Side-chain changes in a minibinder against shikimate kinase

The target was bacterial shikimate kinase: MSDNSMKDIKTTEVNEQNNNTGDNKKRKNIILIGMPGSGKSTLGVVLAKKLGYSFIDSDIVIQDTYGKTLEELIDEHGDAGFIKIENDVNCGISPEHTIIATGGSAVYGEGAMEHFKEIGTVIYLKVSEKELESRLGSLKERGVVSNGKTTIEEIFEDRKRLYEKYADIIITQEGMDIRTIVEDMYSRIKFMS

The starting minibinder was: MLTKEEVLELIKKGEFTKEEYKNIEDPENQEDTYREVVTALYHDPSITEEEFDKVEDNIYEIR

The predicted pose of the binder on its target:
């Protein structure tokens, strides 16, 4: 028997006969994009539990793939080299029914973002610059370790267009109770399936 | 100052607060520490439903 290959144990006929259409070929993943501090991992874990989904943190996959921390990879390869590494690793992440939390720079990888849109729904967890500063504390303390002049504000302005470009759904967190945000995400995801 | 293991145990007990968040050792990486603990608790095969309810409540409270 093809036990290891038979997804038939659950929904085979629907997946095999009807999955030639574009929408029906998605693996029902949820990909979370957004700035550091937007809640990708913490809200992602809560959401995964509520959906009965698996959870993947792509930063951890990158580190496991290379046996190095992200900081080490950035030091060795520079920003552009890291973006290429991140893109290549992300293109290899292809689960089913999984919440995938991505690094804040993942959107610079065009190939990875097109891949993610093919395997699931991309959700931008949008939080205002003001609220990011409140959640992350003083950027000056964190920016002291940076070799450049990059601030939360500069990073946000640079990335905002890319997050909005790739998002299938934008969740605006400003002014909302966090429990309400999670319920809204859950409802939207359930409506899609 | 709280180690990653101490943070993990306090969260499971429902006893980790915003004040204790400030006491996570390595003050420049407190968010990374918290994120790692929450992720580890999600993947812990022995975690009970009641224990994870406390993790979820803590995530809402820390935010």
């Amino acid at each position: 028997m093809s036990d290891n290959s038979m997804k038939d144990i659950k929904t085979t006929e629907v997946n095999e006969q009807n999955n030639n259409t574009g929408d029906n070929k998605k693996r029902k993943n949820i990909i979370l994009i957004g700035m550091p501090g937007s809640g990708k991992s913490t809200l992602g874990v809560v959401l995964a539990k509520k959906l009965g989904y698996s959870f993947i943190d792509s930063d951890i996959v990158i580190q496991d793939t290379y046996g190095k921390t992200l900081e080490e990879l950035i030091d060795e390869h520079g920003d552009a080299g890291f973006i290429k590494i991140e893109n290549d690793v992300n293109c290899g992440i292809s689960p089913e029914h999984t919440i995938i939390a991505t690094g804040g720079s993942a959107v610079y990888g065009e190939g990875a973002m097109e891949h993610f849109k093919e395997i699931g729904t991309v959700i931008y967890l949008k939080v205002s610059e003001k609220e990011l500063e409140s959640r992350l504390g003083s950027l000056k303390e964190r920016g002291v370790v940076s070799n450049g002049k990059t601030t939360i504000e500069e990073i946000f302005e640079d990335r905002k267009r890319l997050y909005e470009k790739y998002a299938d759904i934008i969740i605006t967190q400003e002014g909302m109770d966090i429990r309400t945000i999670v319920e809204d995400m859950y409802s939207r995801i359930k409506f899609m399936s | 100052m709280l180690t990653k293991e101490e943070v993990l145990e306090l969260i499971k007990k429902g006893e980790f607060t915003k004040e204790e968040y400030k006491n996570i050792e390595d003050p420049e990486n407190q968010e990374d520490t918290y994120r790692e603990v929450v992720t580890a608790l999600y993947h812990d095969p022995s975690i009970t439903e009641e224990e994870f309810d406390k993790v979820e409540d803590n995530i809402y409270e820390i935010r």

All structures and changes in binding described here were computed, not measured.

The first variant was E28S/F52I. The binder's Glu28, in a loop, had no steady target contact, while Phe52, in helix 4, rested against the target's Val45 and Lys49. The predicted interaction lost a great deal of strength against the starting design, which remained the baseline. The variant could not be placed reliably, so contacts cannot show which mutation was responsible.

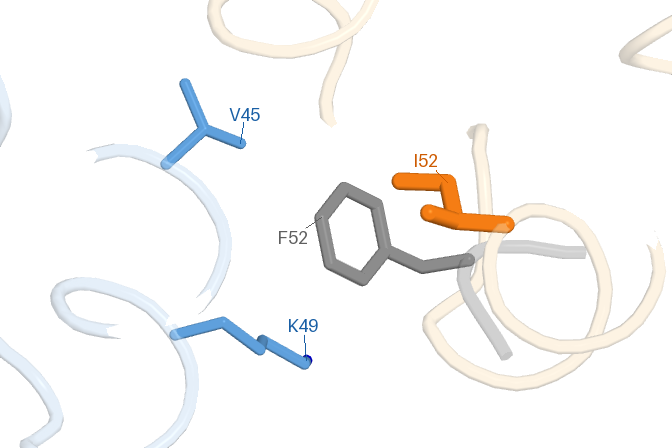
F52I overlaid on the earlier pose, with the old side chain gray, the new one orange, and target residues Val45 and Lys49 blue. The close-ups each come from a single predicted structure, whose polar contacts are dashed; the discussion ignores those that don't recur across predictions.

E49H changed a helix 4 glutamate that only grazed the target's Lys49. This variant was predicted to be a weaker binder than the baseline. No dependable pose emerged, though losing a negative charge near a lysine may have mattered.

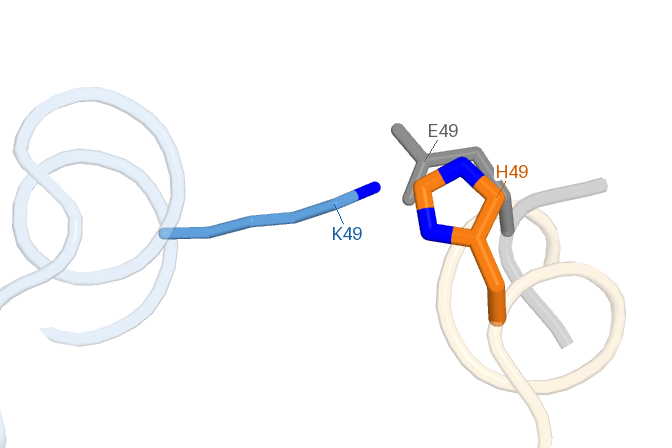
E49H beside the target's Lys49.

E31V/H43A altered helix 3, where Glu31 formed a salt bridge with the target's Arg142, and His43 lay against the target's Phe55 and hydrogen-bonded to its backbone. Predicted affinity was badly compromised. The bound arrangement was uncertain. Neither new side chain can make those polar contacts, so either mutation could have contributed.

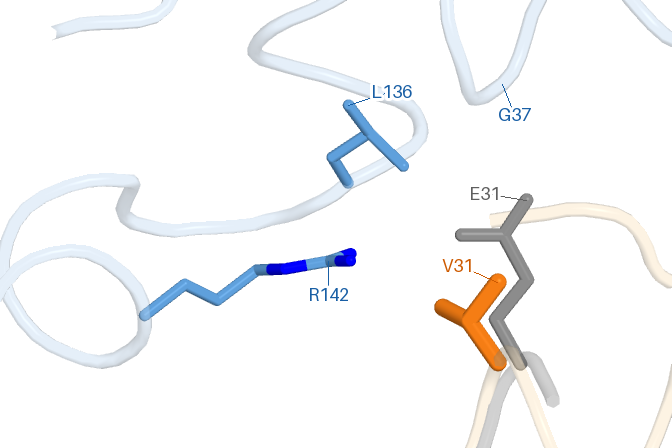
E31V overlaid on the earlier pose, with target residues Gly37, Leu136 and Arg142.

Y42F removed the hydroxyl from a helix 3 tyrosine that touched the target's Val45, Ala48, Lys49 and Phe55 and hydrogen-bonded to the backbone of its Tyr53. The modelled interaction gained greatly in strength, and this became the baseline. Phe42 kept all four packing partners and added the target's Ser54. Elsewhere, the binder's Glu31 and Val38 lost their contacts with target Arg142 and Val45. Burying a hydroxyl in this largely nonpolar patch may have cost more than its hydrogen bond repaid.

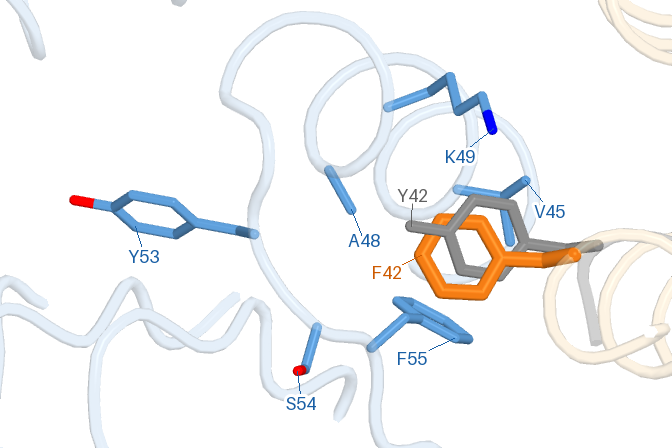
Y42F among target residues Val45, Ala48, Lys49, Tyr53, Ser54 and Phe55.

Next came T39V/F52W. Thr39, in helix 3, touched the target's Phe55 and Ile60, and the binder's Phe52 met target Val45 and Lys49. The variant was predicted to be a stronger binder, and both mutations were carried forward. Val39 retained only Phe55, Trp52 retained both partners, and the binder's Arg35 lost its salt bridge to target Asp59. A less polar side chain and a broader ring could each suit this surface, but neither was tested alone.

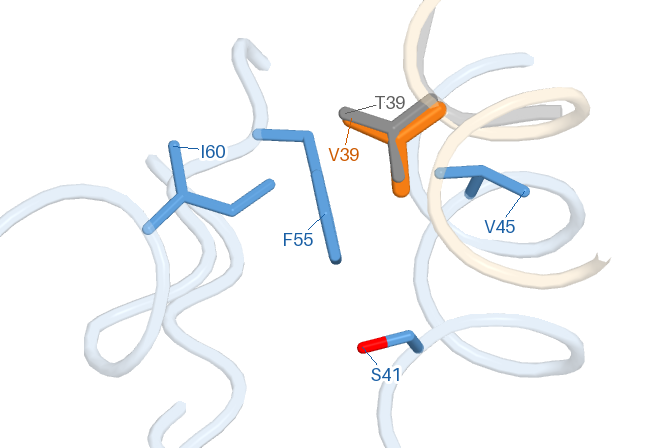
T39V with target residues Ser41, Val45, Phe55 and Ile60.

F42S/Y60H replaced two binder rings. Phe42 filled the patch between the target's Val45 and Phe55, while Tyr60, in helix 4, leaned on target Val46, Ile178 and Arg179. Computed affinity fell sharply. Ser42 reached only Val45, His60 met target Asp177 and Ile178, and the binder shifted, rearranging several other contacts. The emptied patch is a plausible cause, although His60 may have shared the blame.

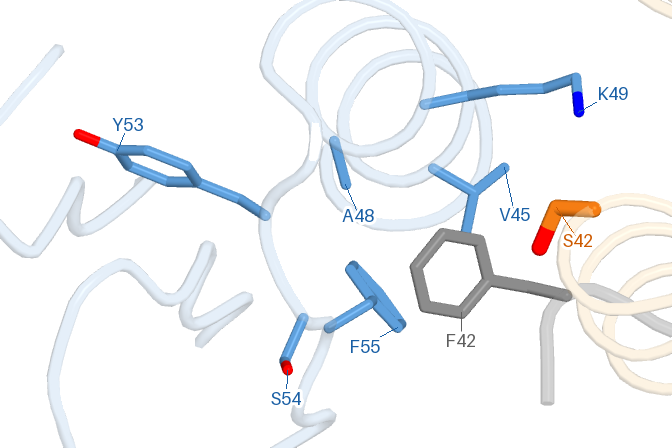
F42S with target residues Val45, Ala48, Lys49 and Phe55.

R35K/V39A shortened two helix 3 side chains. Arg35 touched the target's Ser41 and paired with its Asp57, and Val39 touched its Phe55. The predicted interaction lost strength against the baseline. Yet Lys35 kept both contacts and added a salt bridge to target Asp59, and Ala39 still reached Phe55. The contacts do not explain the decline.

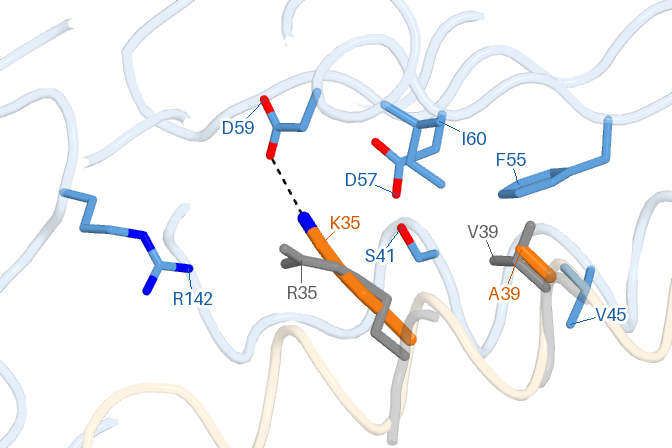
R35K/V39A with target residues Ser41, Phe55, Asp57 and Asp59.

F42V changed only the binder ring lying against target Val45, Ala48, Lys49, Ser54 and Phe55. This variant was modelled as a far weaker binder than the baseline. Val42 no longer reached Ala48 or Ser54. Being hydrophobic was apparently not enough, since a short, branched side chain cannot cover the same surface as a flat ring.

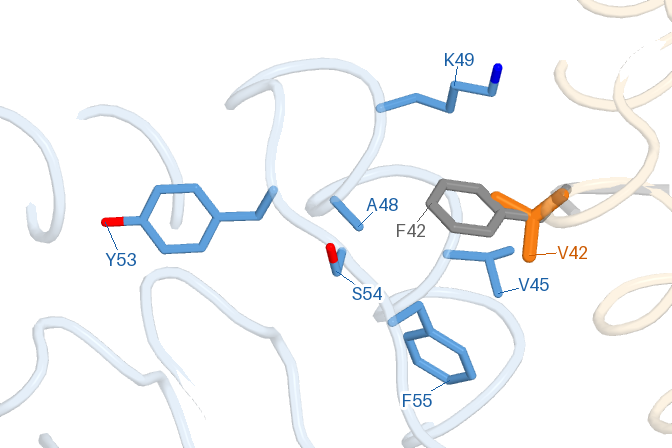
F42V among target residues Val45, Ala48, Lys49, Ser54 and Phe55.

W52Y exchanged the helix 4 tryptophan that sat on the target's Val45 and Lys49. Expected affinity was severely compromised. Tyr52 stayed against Lys49 but met Val45 through a backbone hydrogen bond instead of packing, and the binder's Glu49 gained a salt bridge to Lys49. These polar contacts probably could not replace the nonpolar cover that tryptophan or phenylalanine gave Val45.

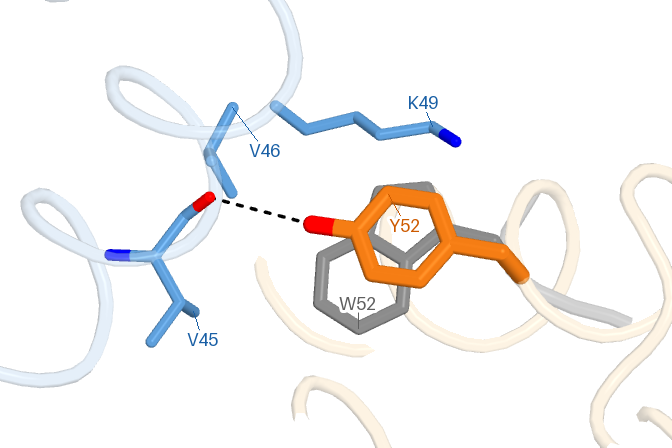
W52Y with target residues Val45, Val46 and Lys49.

R35W/D57E involved two charged binder residues. Arg35 contacted the target's Ser41 and Asp57, while the binder's own Asp57, in helix 4, paired with target Arg179. The computed interaction lost much of its strength. Glu57 preserved its salt bridge, whereas Trp35 made none and settled against target Ser41 and Thr42. The binder's Tyr34 and His43 stopped packing against target Thr42 and Phe55. The bulky tryptophan may have disturbed its neighbors, though its effect was not isolated.

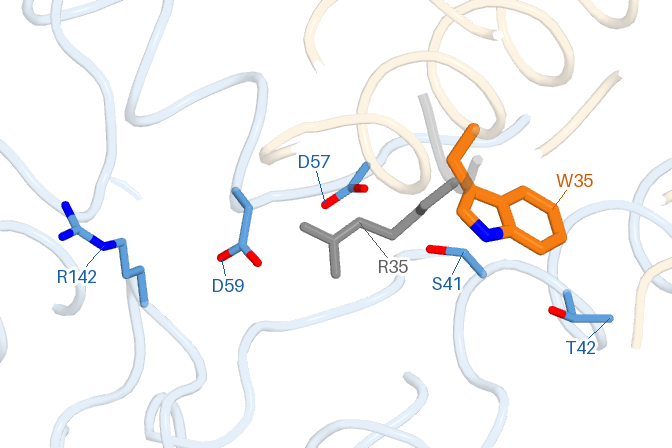
R35W with target residues Ser41, Thr42, Asp57, Asp59 and Arg142.

V39F enlarged the helix 3 valine that touched the target's Phe55. The variant was predicted to bind more weakly than the baseline. Phe39 reached target Ser41, Val45, Phe55 and Ile60, but the binder's Tyr34 and His43 lost their packing and Arg35 its salt bridge. The ring seems to have won its extra contacts by crowding the rest of the helix.

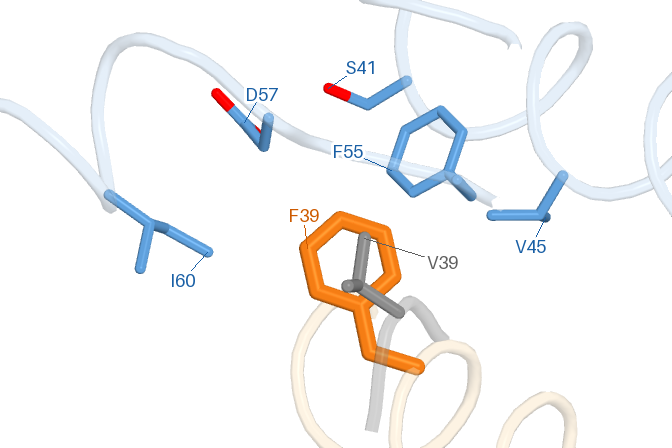
V39F among target residues Ser41, Val45, Phe55, Asp57 and Ile60.

R63E reversed the charge of the binder's last residue, which rested on the target's Ile178, near its similarly charged Arg135. Predicted affinity was essentially unaltered, and the baseline kept Arg63. Glu63 still touched Ile178 and both packed against and hydrogen-bonded to target Thr42. Neither these contacts nor the removal of a like-charge pairing brought an evident net benefit.

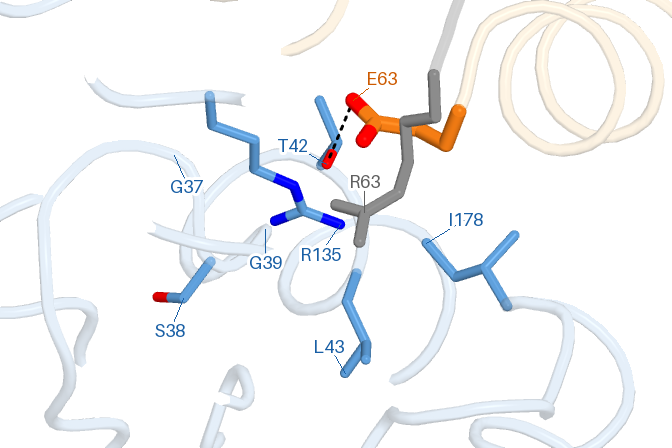
R63E with target residues Thr42, Arg135 and Ile178.

Y34I replaced a helix 3 tyrosine lying against the target's Thr42. The modelled interaction lost strength against the baseline. Ile34 hardly reached Thr42, although the binder's Tyr60 picked up a contact with target Val182. Isoleucine was probably too short to stand in for the ring in this pose.

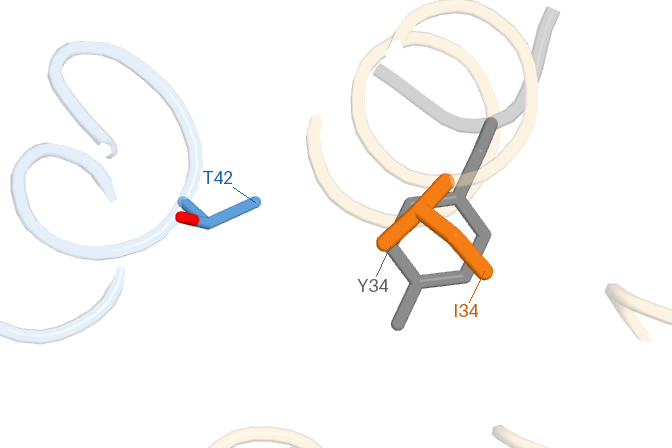
Y34I beside the target's Thr42.

Y60E put an acid in place of the helix 4 ring that touched target Val46, Ile178 and Arg179. This variant was predicted to be a stronger binder and became the baseline. Glu60 lay against target Asp177 and Ile178 and hydrogen-bonded to the latter's backbone. The binder's Asp53 gained a backbone hydrogen bond to Arg179, Glu56 switched its salt bridge from target Lys50 to Arg179, and Trp52 reached Val46. Backbone amides at the start of a helix often welcome a carboxylate. That fit and the new network may have outweighed the loss of the binder's Tyr34 packing and Arg35 salt bridge.

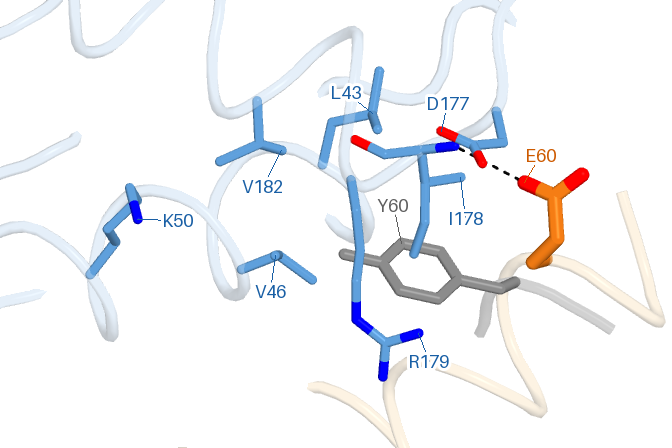
Y60E with target residues Val46, Lys50, Asp177, Ile178 and Arg179.

R63T changed the binder's terminal arginine, which now hydrogen-bonded to target Gln173 and the backbone of target Met176 while still touching Ile178 near Arg135. Computed affinity was compromised. Thr63 only brushed Ile178, and the binder's Glu60 sat close to the like charge of target Asp177. Threonine probably lacked the reach to keep those hydrogen bonds or find substitutes.

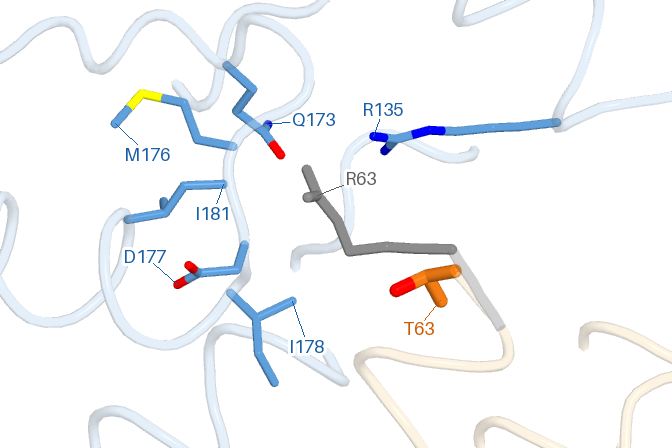
R63T with target residues Arg135, Gln173, Met176, Asp177 and Ile178.

The best design overall, predicted to bind far better than the start and with a confidently modelled interface, carried T39V/Y42F/F52W/Y60E: MLTKEEVLELIKKGEFTKEEYKNIEDPENQEDTYREVVVALFHDPSITEEEWDKVEDNIEEIR

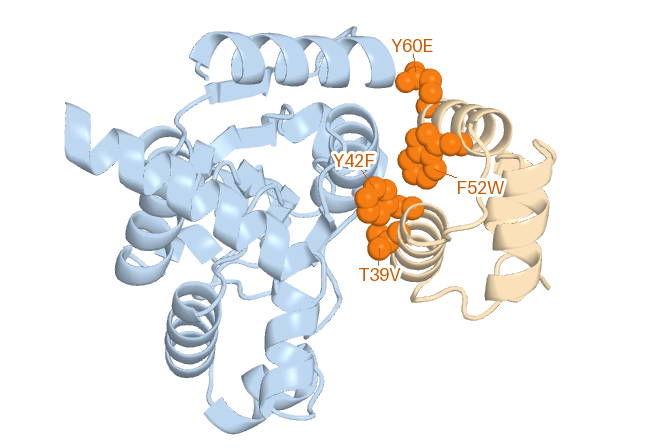
The final complex, with the target pale blue, the binder pale orange, and side chains that differ from the start as orange spheres.

Against this target, the predictions favor two nonpolar rings on the patch formed by its Val45, Val46, Ala48, Lys49 and Phe55: phenylalanine at binder position 42 and tryptophan at 52. Valine suits nearby position 39, although it and the tryptophan were introduced only as a pair. Around the target's Ile178 and Arg179, they favor acidic binder residues, with Glu60 meeting the backbone and Glu56 and Asp57 pairing with the arginine. A long polar side chain suits binder position 63.

They disfavor tyrosine at binder position 42 or 52, a small side chain at 42, a bulky one at 39, isoleucine at 34 and threonine at 63. Extra contacts alone were a poor guide to predicted binding, which seemed to depend more on matching each side chain's size and polarity to the surface it faced.